Nanobody design against a bacterial putative thioesterase domain

The site on this bacterial protein, annotated as containing a putative thioesterase domain, poses a mixed chemical problem. Its helices and loops place acidic side chains next to nonpolar ones. A binder has to cover the greasy surface without stripping water from carboxylates that it cannot supply with hydrogen-bond partners.

Target sequence: MHQIALERLVAYLREKVPMARHFDIRPGRVDDTGLILEAPLASNFNDKKTAFAGTLASLCTLSGWAMTSLVCEDAGYQTDIAVIKSDVRYARPCSEQMIQARCDWPSPEEIGRLIDLLERQSRGVISLNAKVLSRDKTAVTYTGDYSAKIL

Starting nanobody (VHH) sequence: QVQLQESGGGLVQAGGSLRLSCAASERTSRFYAMGWFRQAPGREREFLAQISRKGLFKYYAESVKDRTTISRDNAKNTVYLEMNNLNADDTGIYFCAASKHFGRLEAEDYDYWGQGTQVTVSS

This is the structural model for those sequences.
């Protein structure tokens, strides 16, 4: 169920966001820890043949967008979602053949707060965390703040 | 008017499993969360698990999370609780409840309650 929802969101991104097609963003796995968006390294090289920082930031940003969309949709809302702040730390190069950004599940309290805001004010915000690993070590840490506004 | 009815309680052997159902008389789409609680004699109601409107988010009490599953079938307006490896401390009345809010774990945050179903674990 969650996996099908992620696949639909990525299809939407690839249809509506040209850069998602250029990065070749793909749905990854949904599991107990969160959701994954992925992109192939081969189409996202930097000048050193490791992952392009722009792709890393974009993949993390879109993973948080996807998570925000899932939370809102589960609550029964159609929303306009935008990232309003992000912080990206590049700890080491990423050389994975498939680049994966994992967005953590928000806590029940964070979900509840967003839903309460949407119900009361037709808009809300949520902060989400994402990470990219390379060879089992942290390559990127990401925090993003997302606004959601009921359509 | 929402009415909740639990079923599936009864006598269970220690080490066994319980599988409870909660049927709603109306669509539960007005409520963001459905939860399960239990109450042992002389004790307060204890939160066990909650599930979001479409079932995307599930939350479990730490004490039972490794042996408990909550699920729902929205076409049937039914929420389920499965718990394995039962022991005597699992004896009590099990309640289904509904809340307009998600992430609220206290009984006072739930608006509607079923009548409860007795689960008794024997050795």
């Amino acid at each position: 169920m969650h996996q099908i929802a992620l696949e639909r969101l990525v299809a939407y991104l690839r249809e509506k966001v040209p850069m998602a097609r250029h990065f070749d963003i793909r749905p990854g796995r949904v599991d107990d820890t969160g959701l994954i968006l992925e992109a192939p390294l081969a189409s996202n090289f930097n000048d050193k043949k490791t992952a392009f920082a722009g792709t890393l930031a974009s993949l993390c940003t879109l993973s948080g967008w996807a998570m925000t969309s899932l939370v809102c949709e589960d609550a029964g809302y159609q929303t306009d979602i935008a990232v309003i702040k992000s912080d990206v730390r590049y700890a080491r190069p990423c050389s994975e053949q498939m680049i994966q950004a994992r967005c953590d599940w928000p806590s029940p309290e964070e979900i509840g707060r967003l839903i309460d805001l949407l119900e009361r004010q037709s808009r809300g915000v949520i902060s989400l965390n994402a990470k990219v690993l390379s060879r089992d070590k942290t390559a990127v840490t990401y925090t993003g703040d997302y606004s959601a506004k009921i359509l | 008017q929402v009415q909740l009815q639990e079923s599936g309680g009864g006598l269970v052997q220690a080490g066994g499993s319980l599988r409870l159902s909660c049927a709603a008389s109306e669509r539960t789409s007005r409520f963001y969360a459905m939860g399960w609680f239990r109450q042992a004699p002389g004790r307060e109601r204890e939160f066990l698990a909650q599930i979001s409107r479409k079932g995307l988010f599930k939350y479990y009490a730490e004490s039972v999370k490794d042996r408990t599953t909550i699920s729902r079938d929205n076409a049937k307006n039914t929420v389920y609780l499965e718990m394995n490896n039962l022991n005597a401390d699992d004896t009590g009345i099990y309640f289904c409840a509904a809340s307009k809010h998600f992430g609220r774990l206290e009984a006072e945050d739930y608006d509607y309650w079923g009548q409860g179903t007795q689960v008794t674990v024997s050795s």

Each effect described here reflects how a model rates the interface of a predicted structure, so neither structures nor outcomes are measured. Numbering runs sequentially along each chain and follows no antibody scheme.

At the start, the binder's CDR2 wraps around target D74 and reaches a nonpolar patch formed by target V71, W105 and I111. CDR1 meets target Y77 and I115, while CDR3 contacts target P108, I111 and D116. Every swap is made in the binder, and each step is compared with the template, meaning the best design so far.

Step 1. The swap is K54G in CDR2, where the lysine rests against target D74 and hydrogen bonds to it through the main chain. The design is predicted to bind better and becomes the template. G54 keeps that bond and adds another between its own backbone and that of D74. The lysine forms no salt bridge here, so its charge is probably dispensable, and glycine's flexibility may let the loop settle closer.

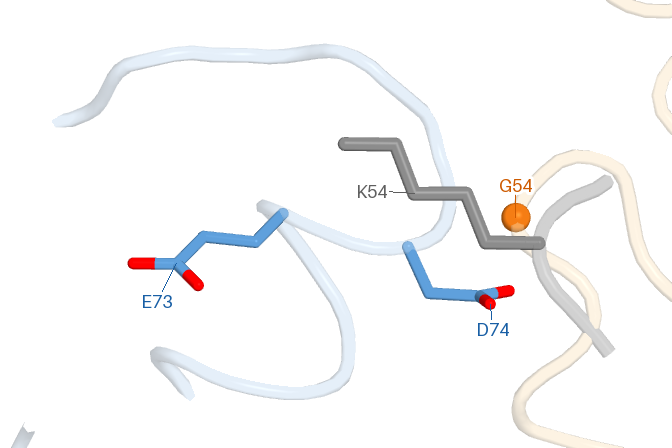
K54G beside target E73 and D74, with the old side chain in gray, the new one in orange and target residues in blue. Dashes in these pictures mark polar contacts in a single prediction; the text goes by what most predictions agree on, which may be fewer bonds.

Step 2. F57L replaces a CDR2 ring that lies against target V71, D74, W105 and I111. Computed binding drops sharply, and F57 stays. Leucine still reaches W105 and I111 but loses V71 and D74. Being nonpolar is apparently not enough, and the patch seems to need the breadth of the ring.

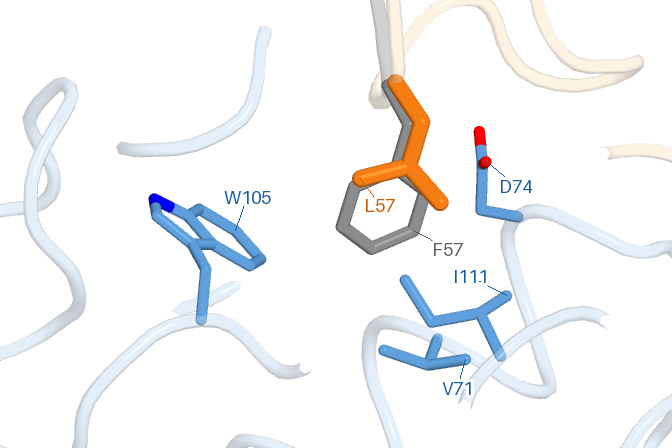
F57L with target V71, D74, W105 and I111.

Step 3. S52Y and R53S change neighbors in CDR2. The serine hydrogen bonds to target D74, and the arginine leans on target A75 and bonds to its backbone. By the model, the pair is far less likely to bind, so the template stands. No reliable bound arrangement emerges, leaving no new contacts to read. Tyrosine may be too bulky for the serine's place beside D74, though the loss of arginine could also contribute.

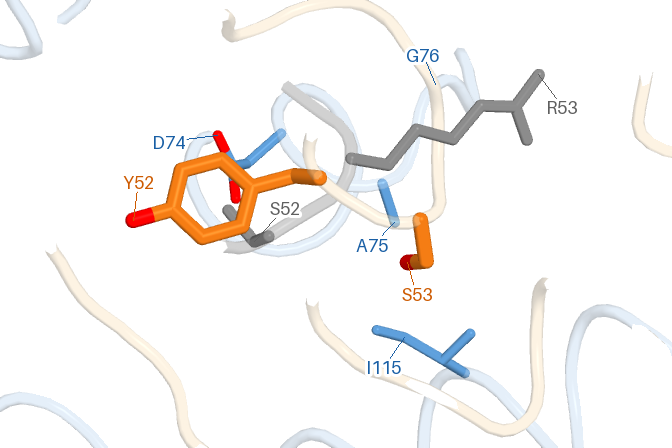
S52Y and R53S near target D74, A75, G76 and I115.

Step 4. G54T puts a side chain on the glycine whose backbone bonds to target D74. This is predicted to be very harmful, and glycine is kept. Again the model cannot place the nanobody with confidence. Since the position accommodates lysine, size alone is an unlikely cause. Threonine branches right next to the main chain and may disfavor the shape this turn needs.

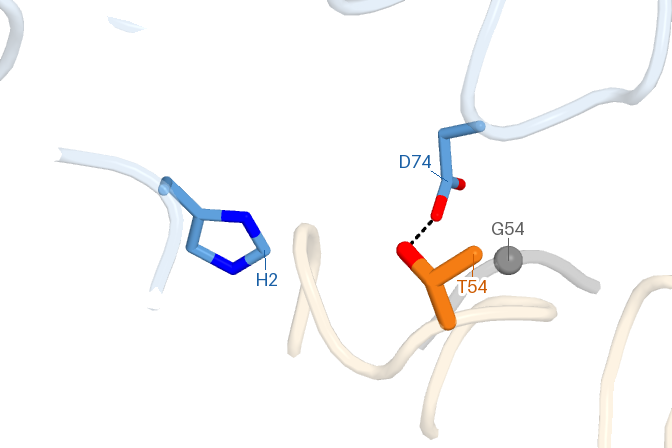
G54T near target H2 and D74.

Step 5. Y32Q in CDR1 comes with R53K in CDR2. The tyrosine hydrogen bonds to target Y77 and touches target I115 and E119, while the arginine contacts target A75 and bonds to its backbone. The result is far superior by the score, and both swaps enter the template. Q32 gives up Y77 but hydrogen bonds to E119 and the A75 backbone, and sits against A75 and I115. K53 simply rests on A75. The flexible amide plausibly helps by linking two parts of the site, although neither swap is tested alone.

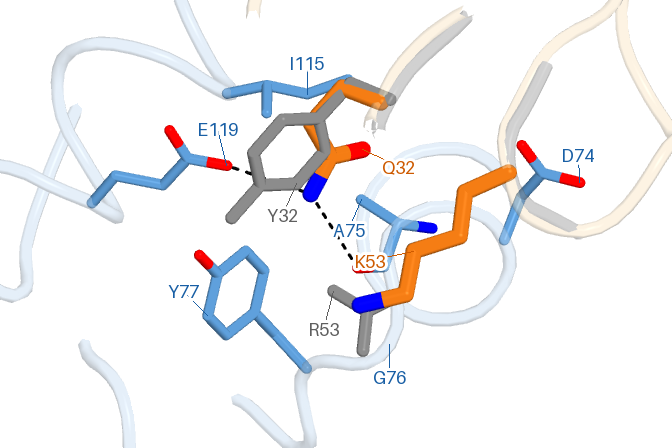
Y32Q and R53K among target D74, A75, Y77, I115 and E119.

Step 6. K53F and G54Q replace the lysine lying on target A75 and the glycine bonded to target D74. Computed binding is about level, and the template is unchanged. F53 spreads over target D74, A75 and G76, and Q54 keeps the backbone bonds while adding packing against D74. Binder R30 also picks up hydrogen bonds to the A75 and G76 backbone. The extra contacts bring no net gain, perhaps because giving up glycine offsets them. Position 54 evidently can hold a longer side chain in this context.

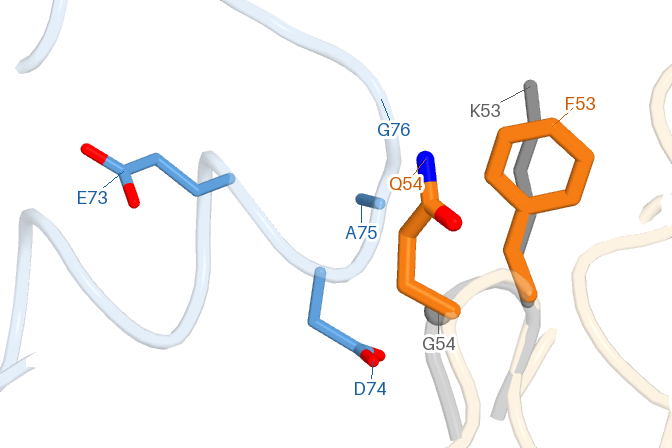
K53F and G54Q beside target E73, D74, A75 and G76.

Step 7. Y59F alters a CDR2 ring that sits on target P108, and K100T shortens a CDR3 residue that only grazes target E119. The pair is predicted to be harmless but no help, and is not adopted. F59 keeps P108 and adds target I111, while T100 remains marginal. The ring probably matters more than its hydroxyl at position 59.

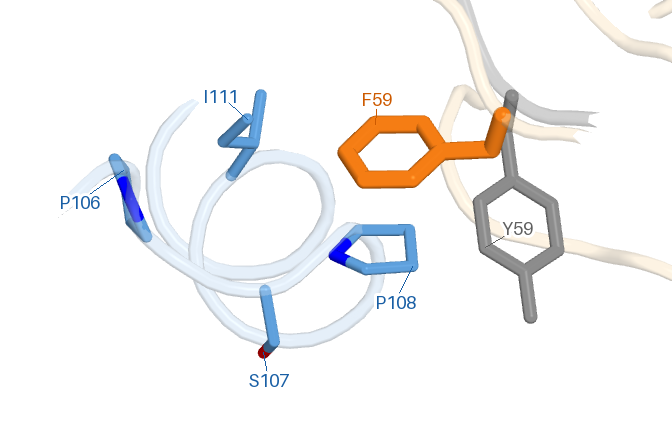
Y59F beside target P106, S107, P108 and I111.

Step 8. A107V changes a CDR3 residue with no lasting contact to the target. The design is neither more nor less likely to bind, by the model, and alanine remains. Valine makes no consistent contact either, which probably explains the lack of effect.

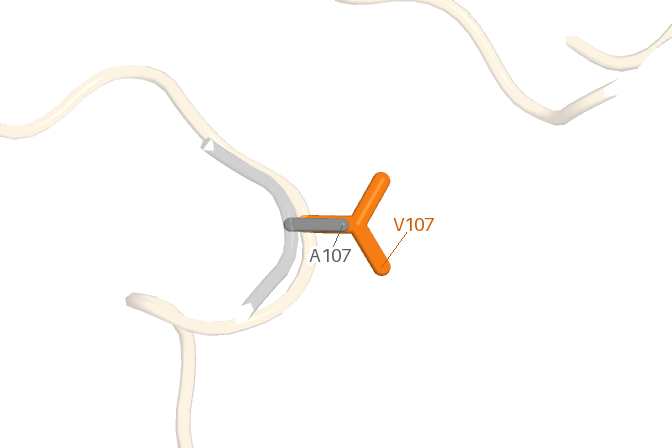
A107V, with no target residue close enough to be drawn.

Step 9. Q32I and G54A come together. The glutamine links target A75 and E119 and touches target I115, while the glycine bonds to target D74. Predicted binding is much worse, so both swaps are dropped. I32 retains only I115, whereas A54 preserves the backbone bonds and adds contact with D74. The lost hydrogen bonds at position 32 are the likelier cause, though a cost from alanine cannot be excluded.

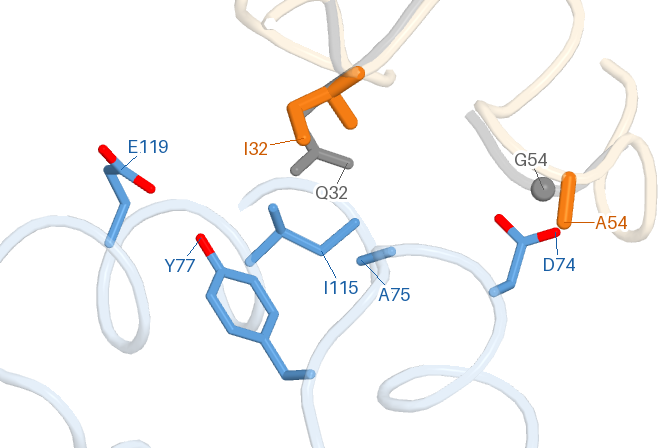
Q32I and G54A with target D74, A75, Y77, I115 and E119.

Step 10. K53N is combined with F102W and G103I in CDR3. The lysine rests on target A75, the phenylalanine covers target P108 and I111, and the glycine brushes target P108 and E109. This design is far inferior by the score and is set aside. N53 gains a bond to the A75 backbone, but W102 shifts to target G112 and I115, and I103 finds no stable partner. Binder H101 trades target D116 for E119, binder F57 loses D74, and binder L56 gains target W105. The added bulk may push CDR3 out of position, but the three effects cannot be separated.

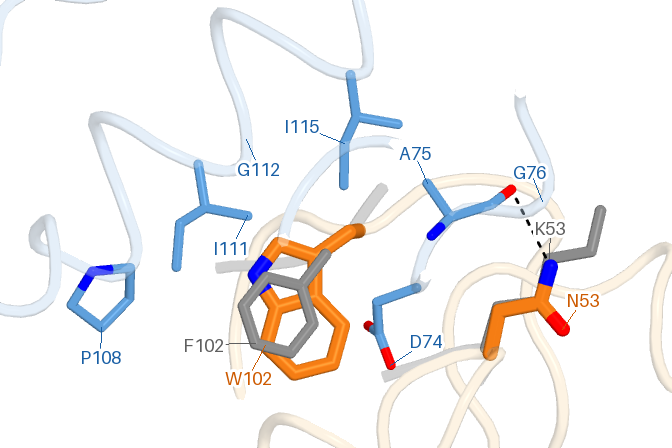
K53N and F102W with target A75, P108, I111, G112 and I115.

Step 11. The swaps are T28I in CDR1 and K100Y and L105F in CDR3. Neither T28 nor L105 has a lasting target contact, and K100 only skims target E119. Computed binding goes up, and all three are carried forward. F105 now lies against target P108, while I28 stays clear of the target and Y100 remains peripheral. Aromatic rings pack well against proline, so F105 is the most plausible source of the gain, although no variant isolates it.

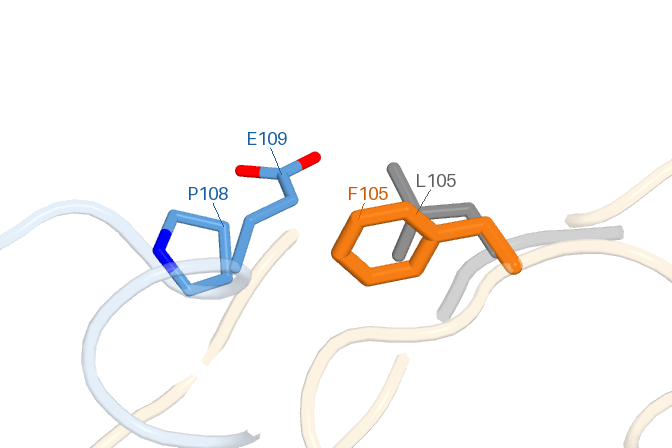
L105F beside target P108 and E109.

Step 12. Y100R replaces the tyrosine at the fringe of target E119. The design is predicted to bind about as well, and the template keeps Y100. Arginine also just grazes E119 and forms no salt bridge. A complementary charge seems to offer little from so marginal a position.

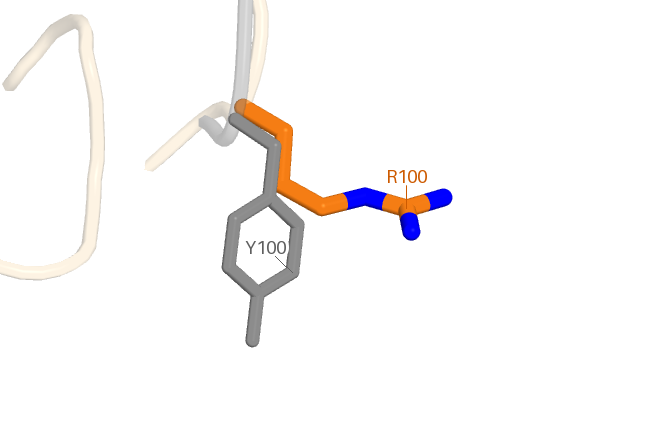
Y100R, with no target residue near enough to be shown.

Step 13. F57Y and F102L alter two rings, the first against target V71, D74, W105 and I111, the second against target P108 and I111. The model finds this design less likely to bind, and both phenylalanines stay. Y57 holds only I111, and L102 leaves P108 for I111 and target I115. Binder L56 gains W105, apparently without compensating. A hydroxyl may fit poorly in the nonpolar patch, and leucine lacks a flat face for the proline, so either swap could be responsible.

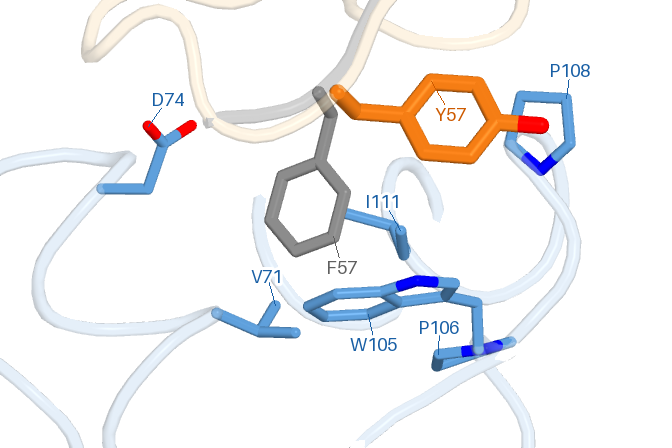
F57Y with target V71, D74, W105, P106, P108 and I111.

Step 14. Y59L is paired with G103R. In this template, the tyrosine sits on target P108 and hydrogen bonds to the backbone of target P106, while the glycine lightly touches target P108 and E109. Computed binding falls steeply, and neither swap is retained. L59 keeps P108 but loses the hydrogen bond. R103 forms a salt bridge with target D116, but binder R104 loses its own bridge to that residue and binder Q32 loses its bond to target E119. The new arginine seems to displace existing interactions, and losing the ring at 59 may add to the cost.

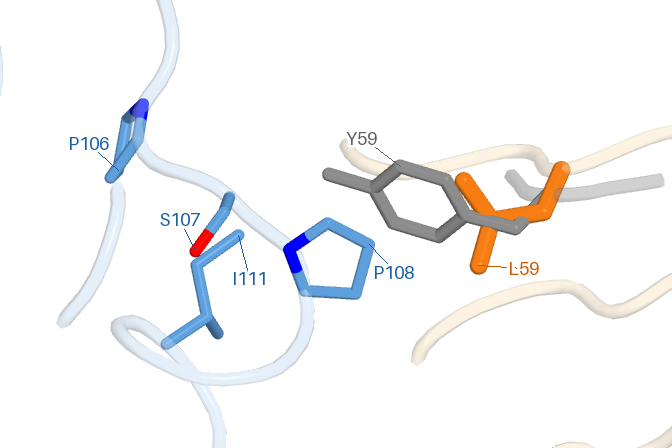
Y59L beside target P106, S107, P108 and I111.

Step 15. Y59H puts a smaller ring in place of the tyrosine that contacts target P106 and P108. The swap is predicted to be neutral, and Y59 stays. Histidine keeps the P108 packing without the P106 bond. That bond therefore appears dispensable, and it is unlikely to explain step 14 by itself.

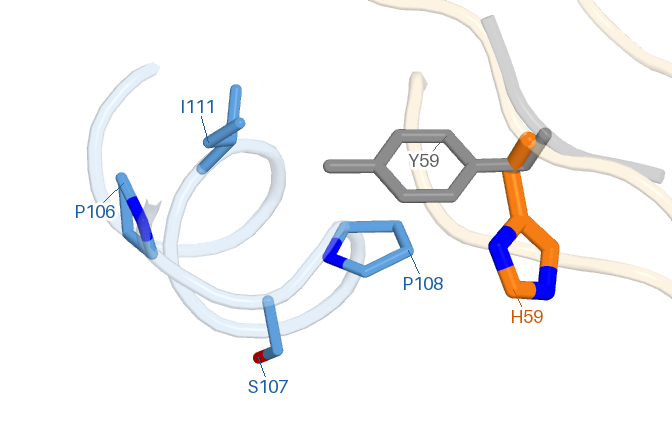
Y59H beside target P106, S107, P108 and I111.

The best design is the template from step 11, carrying T28I, Y32Q, R53K, K54G, K100Y and L105F. It is predicted to bind far better than the starting nanobody, and the model is confident in its interface.

Final sequence: QVQLQESGGGLVQAGGSLRLSCAASERISRFQAMGWFRQAPGREREFLAQISKGGLFKYYAESVKDRTTISRDNAKNTVYLEMNNLNADDTGIYFCAASYHFGRFEAEDYDYWGQGTQVTVSS

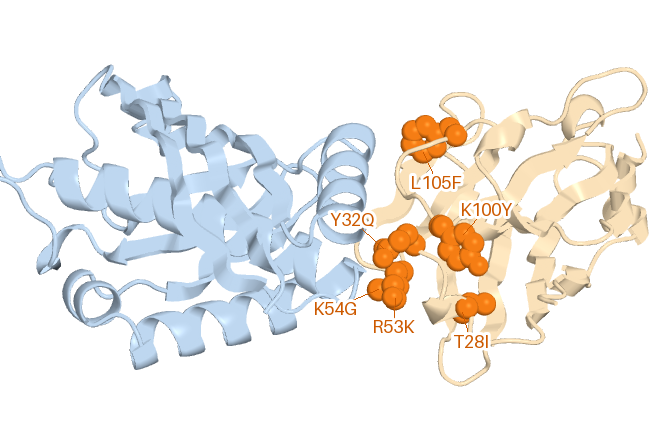
The whole final complex, with the target in pale blue, the binder in pale orange and side chains that differ from the start as orange spheres.

The predictions favor a binder that surrounds target D74 with hydrogen bonds from S52 and the backbone of residues 54 to 56, with glycine preferred at 54. They favor phenylalanine at 57 for the target's V71, W105 and I111 patch, and rings at 59, 102 and probably 105 around target P108. On the polar side, they favor glutamine at 32 between target A75 and E119, with H101 and R104 paired to target D116. Binder positions 100 and 107 look tolerant, and 53 accepts several side chains against A75.

The clearest things to avoid are leucine at 57 and threonine at 54. Bulk at 52 or 103, a nonpolar residue at 32, tyrosine at 57 and replacements for F102 are also suspect, though each appears only in combination with other swaps. Added contacts appear worthwhile when they leave the existing ones to D74, the nonpolar patch and D116 intact.